Engineer: The target is a RapZ C-terminal domain-containing protein from Gammaproteobacteria: MADLADLTIDTTQLTSQQLKSQFVDRVLDHGSRNINLLFRSFGFKYGVPVDADFVFDLRCLPNPHWDQTLRNLSGLDQPVQDYLHSQPMVNDMFDDITRMLARWVPRFEANSRVYMTVAIGCTGGQHRSVYMPQRLAEQLSHDYDNVLVRHRELNRR

The starting nanobody, numbered sequentially, is: QVQLVESGGGLVQAGGSLKVSCAASGRRFSKYSMAWFRQAPGKEREFVSGIRVLGSTYYADSVKGRFTISRDNTKNTVSLQMDSLKPEDTAVYYCAAGRYDIGGYSNPEKYDYWGQGTQVTVSS

Co-folded model of the target and the binder:
Amino acid sequence: MADLADLTIDTTQLTSQQLKSQFVDRVLDHGSRNINLLFRSFGFKYGVPVDADFVFDLRCLPNPHWDQTLRNLSGLDQPVQDYLHSQPMVNDMFDDITRMLARWVPRFEANSRVYMTVAIGCTGGQHRSVYMPQRLAEQLSHDYDNVLVRHRELNRR
Amino acid sequence: QVQLVESGGGLVQAGGSLKVSCAASGRRFSKYSMAWFRQAPGKEREFVSGIRVLGSTYYADSVKGRFTISRDNTKNTVSLQMDSLKPEDTAVYYCAAGRYDIGGYSNPEKYDYWGQGTQVTVSS
Repeated sequence: MADLADLTIDTTQLTSQQLKSQFVDRVLDHGSRNINLLFRSFGFKYGVPVDADFVFDLRCLPNPHWDQTLRNLSGLDQPVQDYLHSQPMVNDMFDDITRMLARWVPRFEANSRVYMTVAIGCTGGQHRSVYMPQRLAEQLSHDYDNVLVRHRELNRR
Repeated sequence: QVQLVESGGGLVQAGGSLKVSCAASGRRFSKYSMAWFRQAPGKEREFVSGIRVLGSTYYADSVKGRFTISRDNTKNTVSLQMDSLKPEDTAVYYCAAGRYDIGGYSNPEKYDYWGQGTQVTVSS
């Protein structure tokens, strides 16, 4: 049974200049890449996906559910995205996940990985956990050819 | 390097429709987030609509429900269908392209390439 499902990286030790240098070096060293990146959203109340390489828990982030105008929308709707984008904690987590992926995806690819799955969850799987993977996938699609997003709870049947 | 050329501007009556298009030349158009901004005389350039690499779309409140952005990566074009036009929509419309999420989709500073603009005039 594989016992490695999650990776946590402490980025608080890196300076802004070191982060910029690492991103520039990786972007310049890699052209379009063939690794398959799958971003998956889920709700914790429906279970954590067992096949993910990374799992991020977003339940500590500001929750749009408490705003009645946002409650019945999803993380694909602009009002929810605008609310979350205005939140410093949300942007900090986006930056941390982006930095982690920029550092480690090329290293997994150099070790013959063909695909990687990043699972991102909140309680119900409708707002925060839909917004974050959509934003991450859009950002990484600037550099990677094979990026997919699947929203498990939005497309439930 | 990307070059952007807008077309489709013109004169239209209030309540009418118009479609502006932006043709991109250069490699990797499919790797760029695209946006429309507009600028009326004496005013600052303002965000109208955007579409990201994977198809996520965004609209300014003033145009939401009336304008529709789309992209066609096989033709290297981005289009803005403008319905229910008002005199307040009169402006030069600019196409823009960018790659990185710095400061959000509505910030003109995040866009590296700009077209020369196309005039849209909505008469009363």

Analyst: All structures and binding effects here come from prediction, not laboratory measurement.

Engineer: The first trial is G98M in the binder's CDR3, where Gly98 grazes target His142. Would the variant be predicted to bind less well than the start?

Analyst: Yes, far less well. No reliable pose emerges, perhaps because the loop cannot accommodate methionine's bulk.

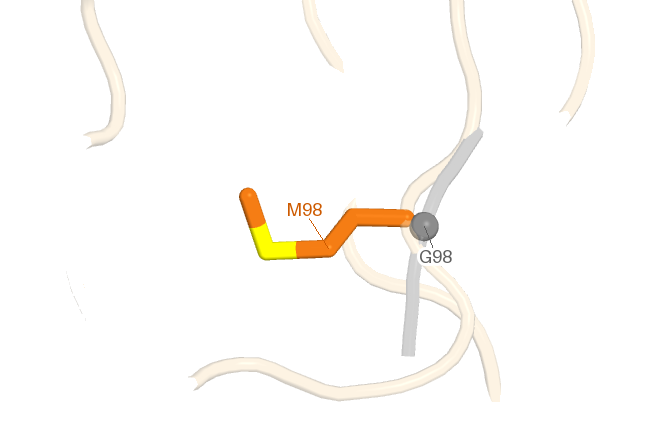
G98M on the earlier pose, with old side chains gray and new ones orange; target residues, blue elsewhere, are too distant to appear. Throughout, dashed lines are the polar contacts of just the one model drawn; the text goes by what most predictions agree on, which may be fewer bonds.

Engineer: Binder Ser33 in CDR1 brushes target His142, and Gly103 in CDR3 brushes target His85. What happens to predicted affinity with S33T and G103Y?

Analyst: It falls sharply, leaving the binder's placement uncertain. Either larger side chain might crowd the interface.

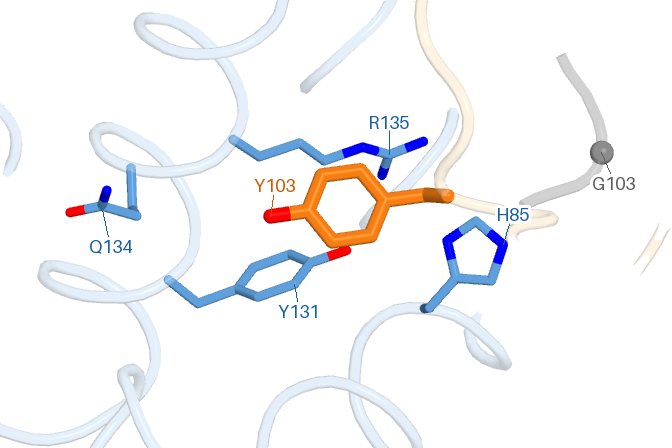
G103Y on the earlier pose, near target His85, Tyr131 and Arg135.

Engineer: In CDR2, Val53 rests against target Ser141 and has a backbone hydrogen bond with target Glu138. Is predicted binding lost with V53I?

Analyst: No, it's gained, making this the current lead. Ile53 keeps both contacts and reaches target His142, so its extra carbon probably fills a gap along that helix. Elsewhere, binder Arg28 gains a salt bridge to target Asp29, while binder Tyr58 loses target Gln81.

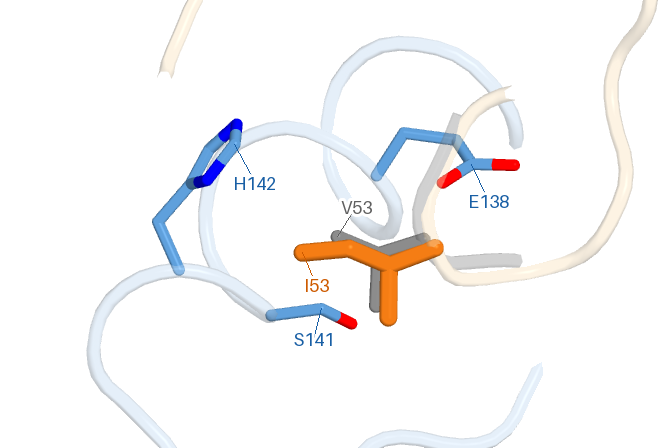
V53I beside target Glu138, Ser141 and His142.

Engineer: Asp101 in CDR3 touches target Phe94 and forms a salt bridge with target Arg135. Would D101S be expected to bind less well than the current lead?

Analyst: Yes, much less well, with no dependable pose. This version of the binder may rely on that charge pair.

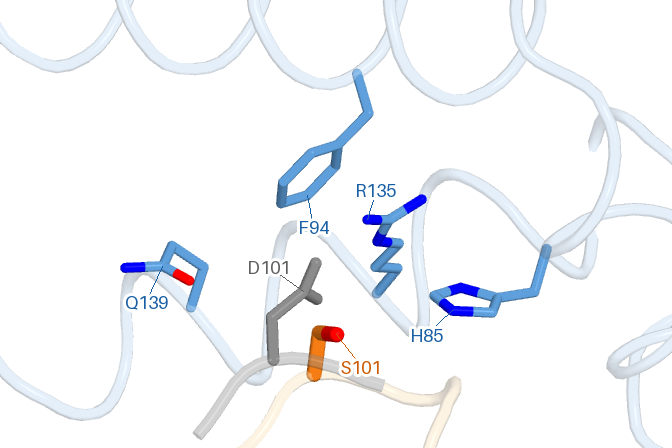
D101S near target Phe94, Arg135 and Gln139.

Engineer: Ser56 in CDR2 hydrogen-bonds to target Gln134 and Glu138. What happens to modelled affinity with S56I?

Analyst: It drops steeply, and no convincing complex forms. Isoleucine lacks serine's hydroxyl, which seems to matter in this setting.

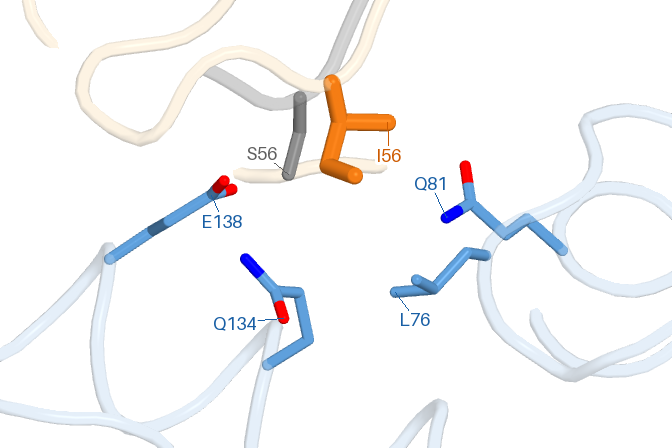
S56I near target Gln81, Gln134 and Glu138.

Engineer: In CDR2, Arg52 lies against target Glu138 and Tyr58 against target Gln78. Is predicted binding lost with R52G and Y58H?

Analyst: No, it improves, and both join the current lead. His58 keeps the Gln78 contact and hydrogen-bonds to target Gln81, while Gly52 hardly reaches Glu138. Binder Ser33 and Tyr100 gain hydrogen bonds to target His142. Shedding bulk may let the loops settle, though this trial cannot divide the credit.

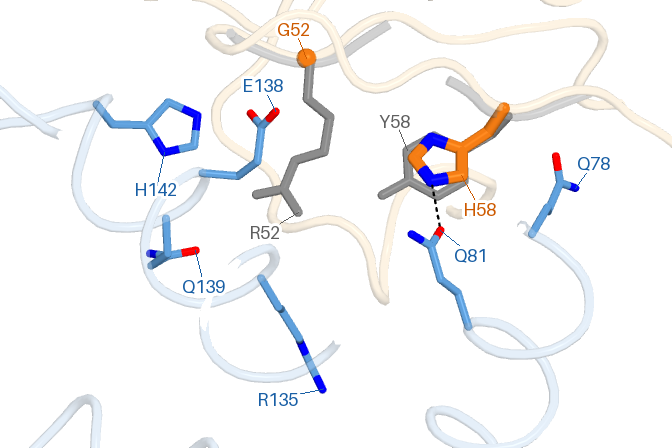
R52G and Y58H with target Gln78, Gln81 and Glu138.

Engineer: Binder Ser56 now hydrogen-bonds to target Glu138, and binder Asp101 contacts target Phe94, Arg135 and Gln139. Would S56I and D101S together be predicted to bind less well?

Analyst: No, about as well, and the current lead stays. Ile56 leans on target Gln134, while Ser101 loses the salt bridge. Each was very damaging alone earlier, so the changes at binder positions 52 and 58 may have made these polar contacts dispensable.

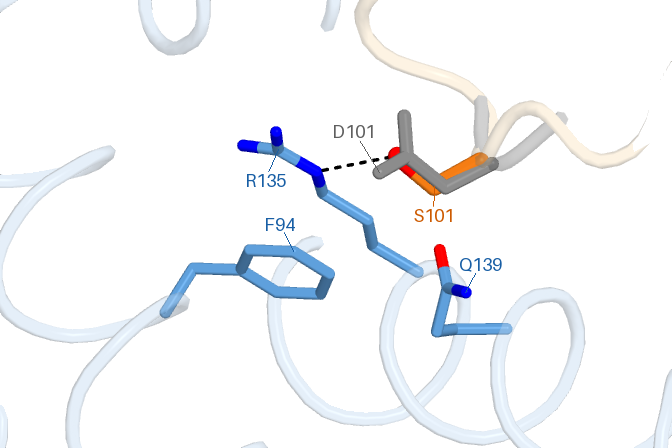
D101S with target Phe94, Arg135 and Gln139.

Engineer: Binder Tyr59 and Tyr100 make backbone hydrogen bonds with target Gln78 and His142, respectively. What happens to computed affinity with Y59T and Y100R?

Analyst: It falls a long way. Thr59 only skims Gln78, and Arg100 finds no lasting partner. Either aromatic ring may have helped position the backbone for bonding.

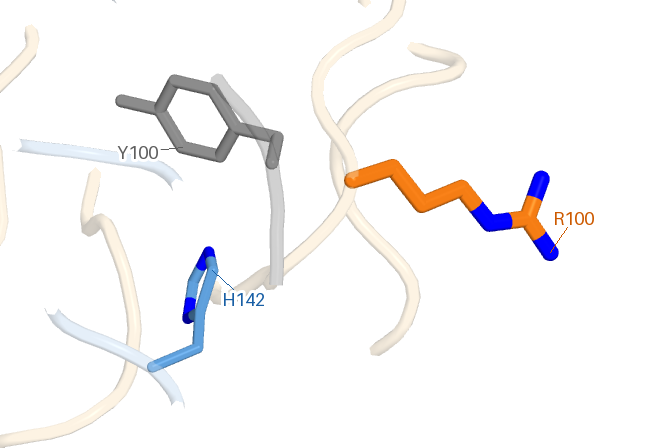
Y100R near target His142.

Engineer: Is predicted binding lost with Y100D alone, at that same backbone link to target His142?

Analyst: Yes, it declines severely, with no trustworthy pose. Both charges have now appeared here in poor variants, suggesting the loop prefers a neutral aromatic residue.

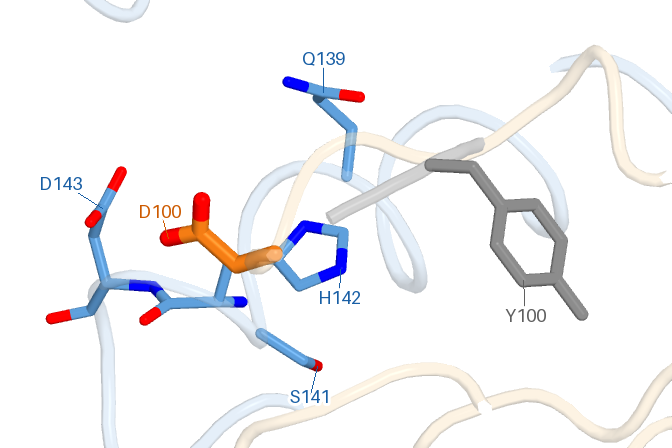
Y100D on the earlier pose, near target Gln139, His142 and Asp143.

Engineer: Binder His58 contacts target Gln78 and Gln81, while Asn107 in CDR3 has no stable target partner. Would H58Y with N107S be expected to bind less well?

Analyst: Yes, less well. Tyr58 keeps Gln78 but drops the hydrogen bond to Gln81, and Ser107 stays unengaged. The ring swap is the likelier cause, though it isn't isolated here.

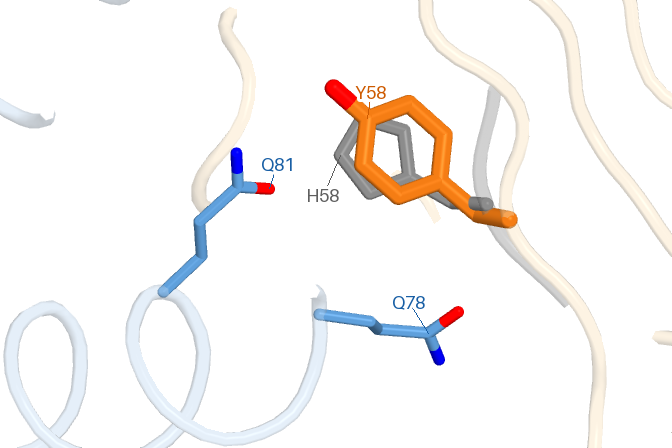
H58Y beside target Gln78 and Gln81.

Engineer: In CDR3, Gly103 has a backbone hydrogen bond with target His85, and Tyr105 hydrogen-bonds to target Gln78 and Asp82. What happens to predicted affinity with G103S and Y105I?

Analyst: It falls heavily. Ser103 keeps the backbone bond and adds a hydrogen bond to target Arg135, but Ile105 loses both partners. Removing tyrosine's hydroxyl from this polar patch probably outweighs the gain.

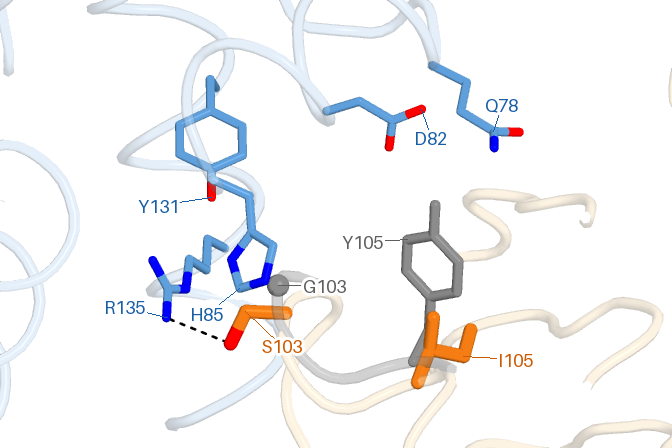
G103S and Y105I with target Gln78, Asp82, His85 and Arg135.

Engineer: Binder Tyr59 has its backbone bond to target Gln78, and binder Ile102 nestles among target Gln81, Gln134, Arg135 and Glu138. Is modelled binding lost with Y59H and I102E?

Analyst: Yes, it declines greatly, and the pose is unresolved. Burying a negative charge beside Glu138 is plausibly costly, although Y59H may contribute.

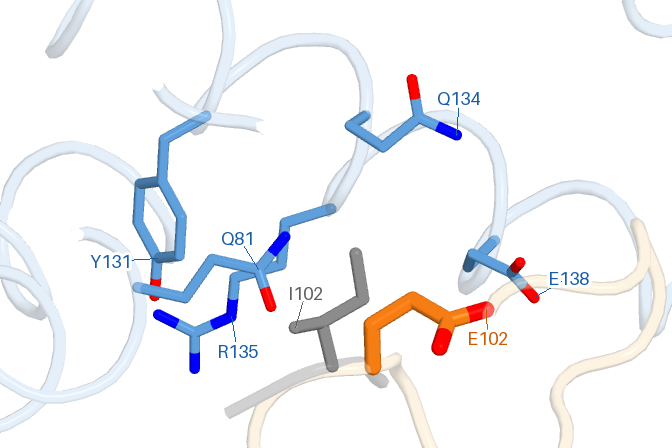
I102E on the earlier pose, among target Gln81, Gln134, Arg135 and Glu138.

Engineer: In CDR1, Ser30 makes no persistent contact, and Ser33 hydrogen-bonds to target His142. Would S30N with S33G be predicted to bind less well?

Analyst: No, far better, and both enter the current lead. Neither new residue holds the target, but His142 gains a backbone hydrogen bond with binder Lys31 and packing from binder Tyr32. Glycine may let CDR1 sit closer, even as binder Leu54 and Ser56 give up contacts.

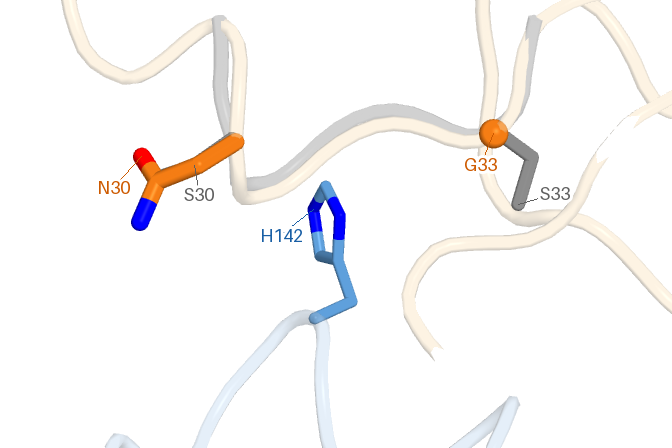
S30N and S33G with target His142.

Engineer: Binder Asn30 has no regular partner, and binder Asp101 pairs with target Arg135. What happens to expected affinity with N30S and D101E?

Analyst: It holds steady, so the current lead remains. Glu101 preserves the salt bridge and adds a hydrogen bond to target His85, while Ser30 stays free. That hints that Gly33 drove the previous gain, unless these replacements offset each other.

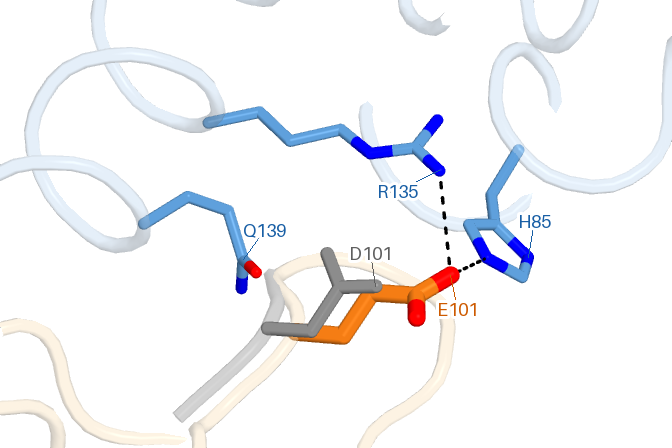
D101E with target His85, Arg135 and Gln139.

Engineer: Binder His58 still touches target Gln78 and hydrogen-bonds to target Gln81. Is predicted binding lost with H58Y alone?

Analyst: Yes, it declines sharply. Tyr58 retains both contacts, so they don't explain the result. Binder Tyr100 and Ile102 lose contacts with target Gln139 and Tyr131, respectively, so the larger ring may shift how the binder sits.

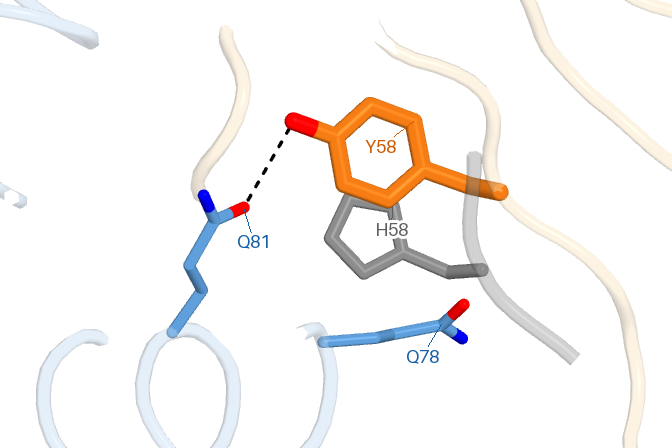
H58Y against target Gln78 and Gln81.

Engineer: Binder Gly52 just reaches target Glu138, and binder Gly104 just reaches target His85. Would G52N with G104D be expected to bind less well?

Analyst: Yes, far less well. Asn52 hydrogen-bonds to Glu138 and Asp104 presses on His85, but binder Ile53 loses its backbone bond and binder Tyr32 leaves target His142. The added side chains may displace more useful contacts.

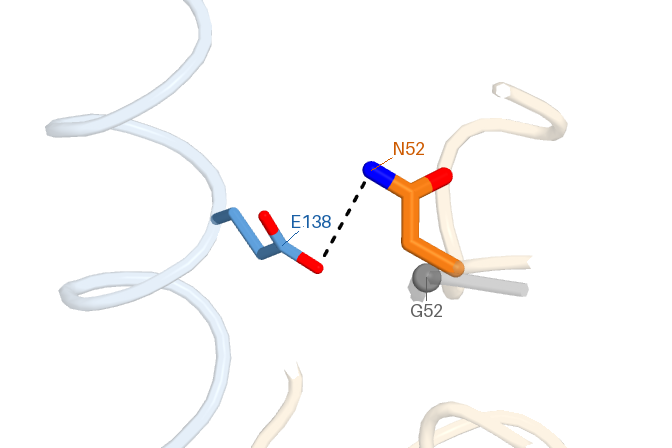
G52N beside target Glu138.

Engineer: Binder Ile53 lies across target Glu138, Ser141 and His142, while Arg99 in CDR3 bonds to His142 and forms a salt bridge with target Asp143. What happens to computed affinity with I53Y and R99H?

Analyst: It falls. Tyr53 keeps its backbone bond but packs only against Ser141. His99 holds His142 and adds a backbone bond to target Gln139, yet loses the salt bridge. Poorer fit or lost charge could be responsible.

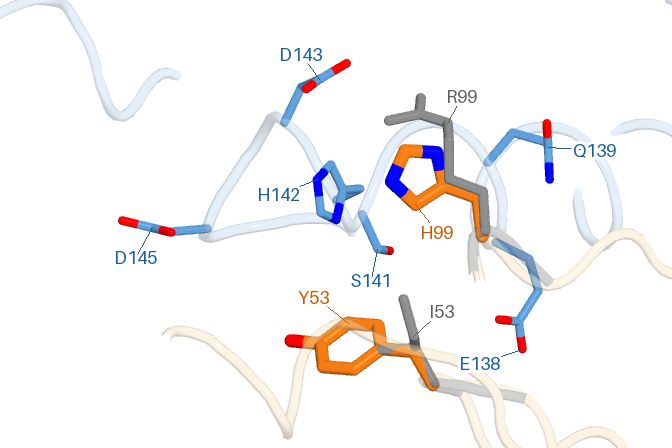
I53Y and R99H with target Glu138, Ser141, His142 and Asp143.

Engineer: With binder Gly52 near target Glu138, and binder Arg99 holding target His142 and Asp143, is predicted binding lost with G52L and R99D?

Analyst: Yes, it declines drastically, leaving no credible pose. Asp99 may repel Asp143, and leucine may crowd the space glycine leaves open.

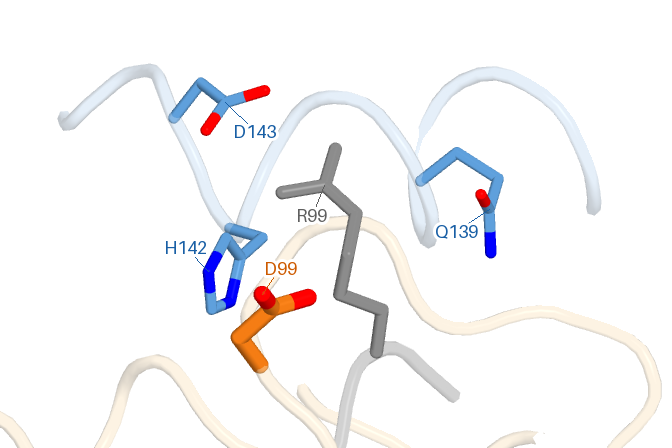
R99D on the earlier pose, near target Gln139, His142 and Asp143.

Engineer: Which design is best overall?

Analyst: The one carrying S30N, S33G, R52G, V53I and Y58H, with a confidently modelled interface and far better predicted binding than the start: QVQLVESGGGLVQAGGSLKVSCAASGRRFNKYGMAWFRQAPGKEREFVSGIGILGSTHYADSVKGRFTISRDNTKNTVSLQMDSLKPEDTAVYYCAAGRYDIGGYSNPEKYDYWGQGTQVTVSS

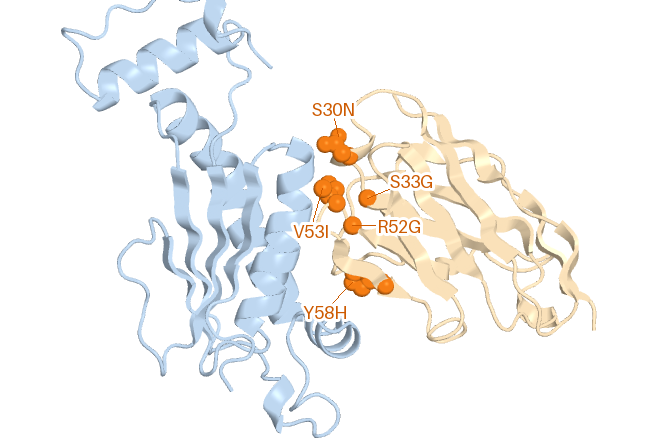
The final complex, target pale blue and binder pale orange, with changed side chains as orange spheres.

Engineer: What does this target want from a binder?

Analyst: The predictions favor a close fit against its polar helices. Binder Ile53 and Ile102 supply hydrophobic packing along the target helix from Tyr131 to His142, with binder Tyr32 also on His142. Binder His58 and Tyr105 offer hydrogen-bonding rings to target Gln78, Gln81 and Asp82, and binder Tyr59 and Tyr100 add backbone bonds. Binder Lys31, Arg99 and Asp101 complement the charges of target Asp145, Asp143 and Arg135, respectively, though the need for that last pair depends on the surrounding sequence.

They also favor glycine at binder positions 33, 52, 98, 103 and 104, mostly on evidence from paired replacements. They disfavor tyrosine at 58, charge at 100, and probably acids at 99 and 102. Extra contacts appear to offer little when they disturb how neighboring loops sit.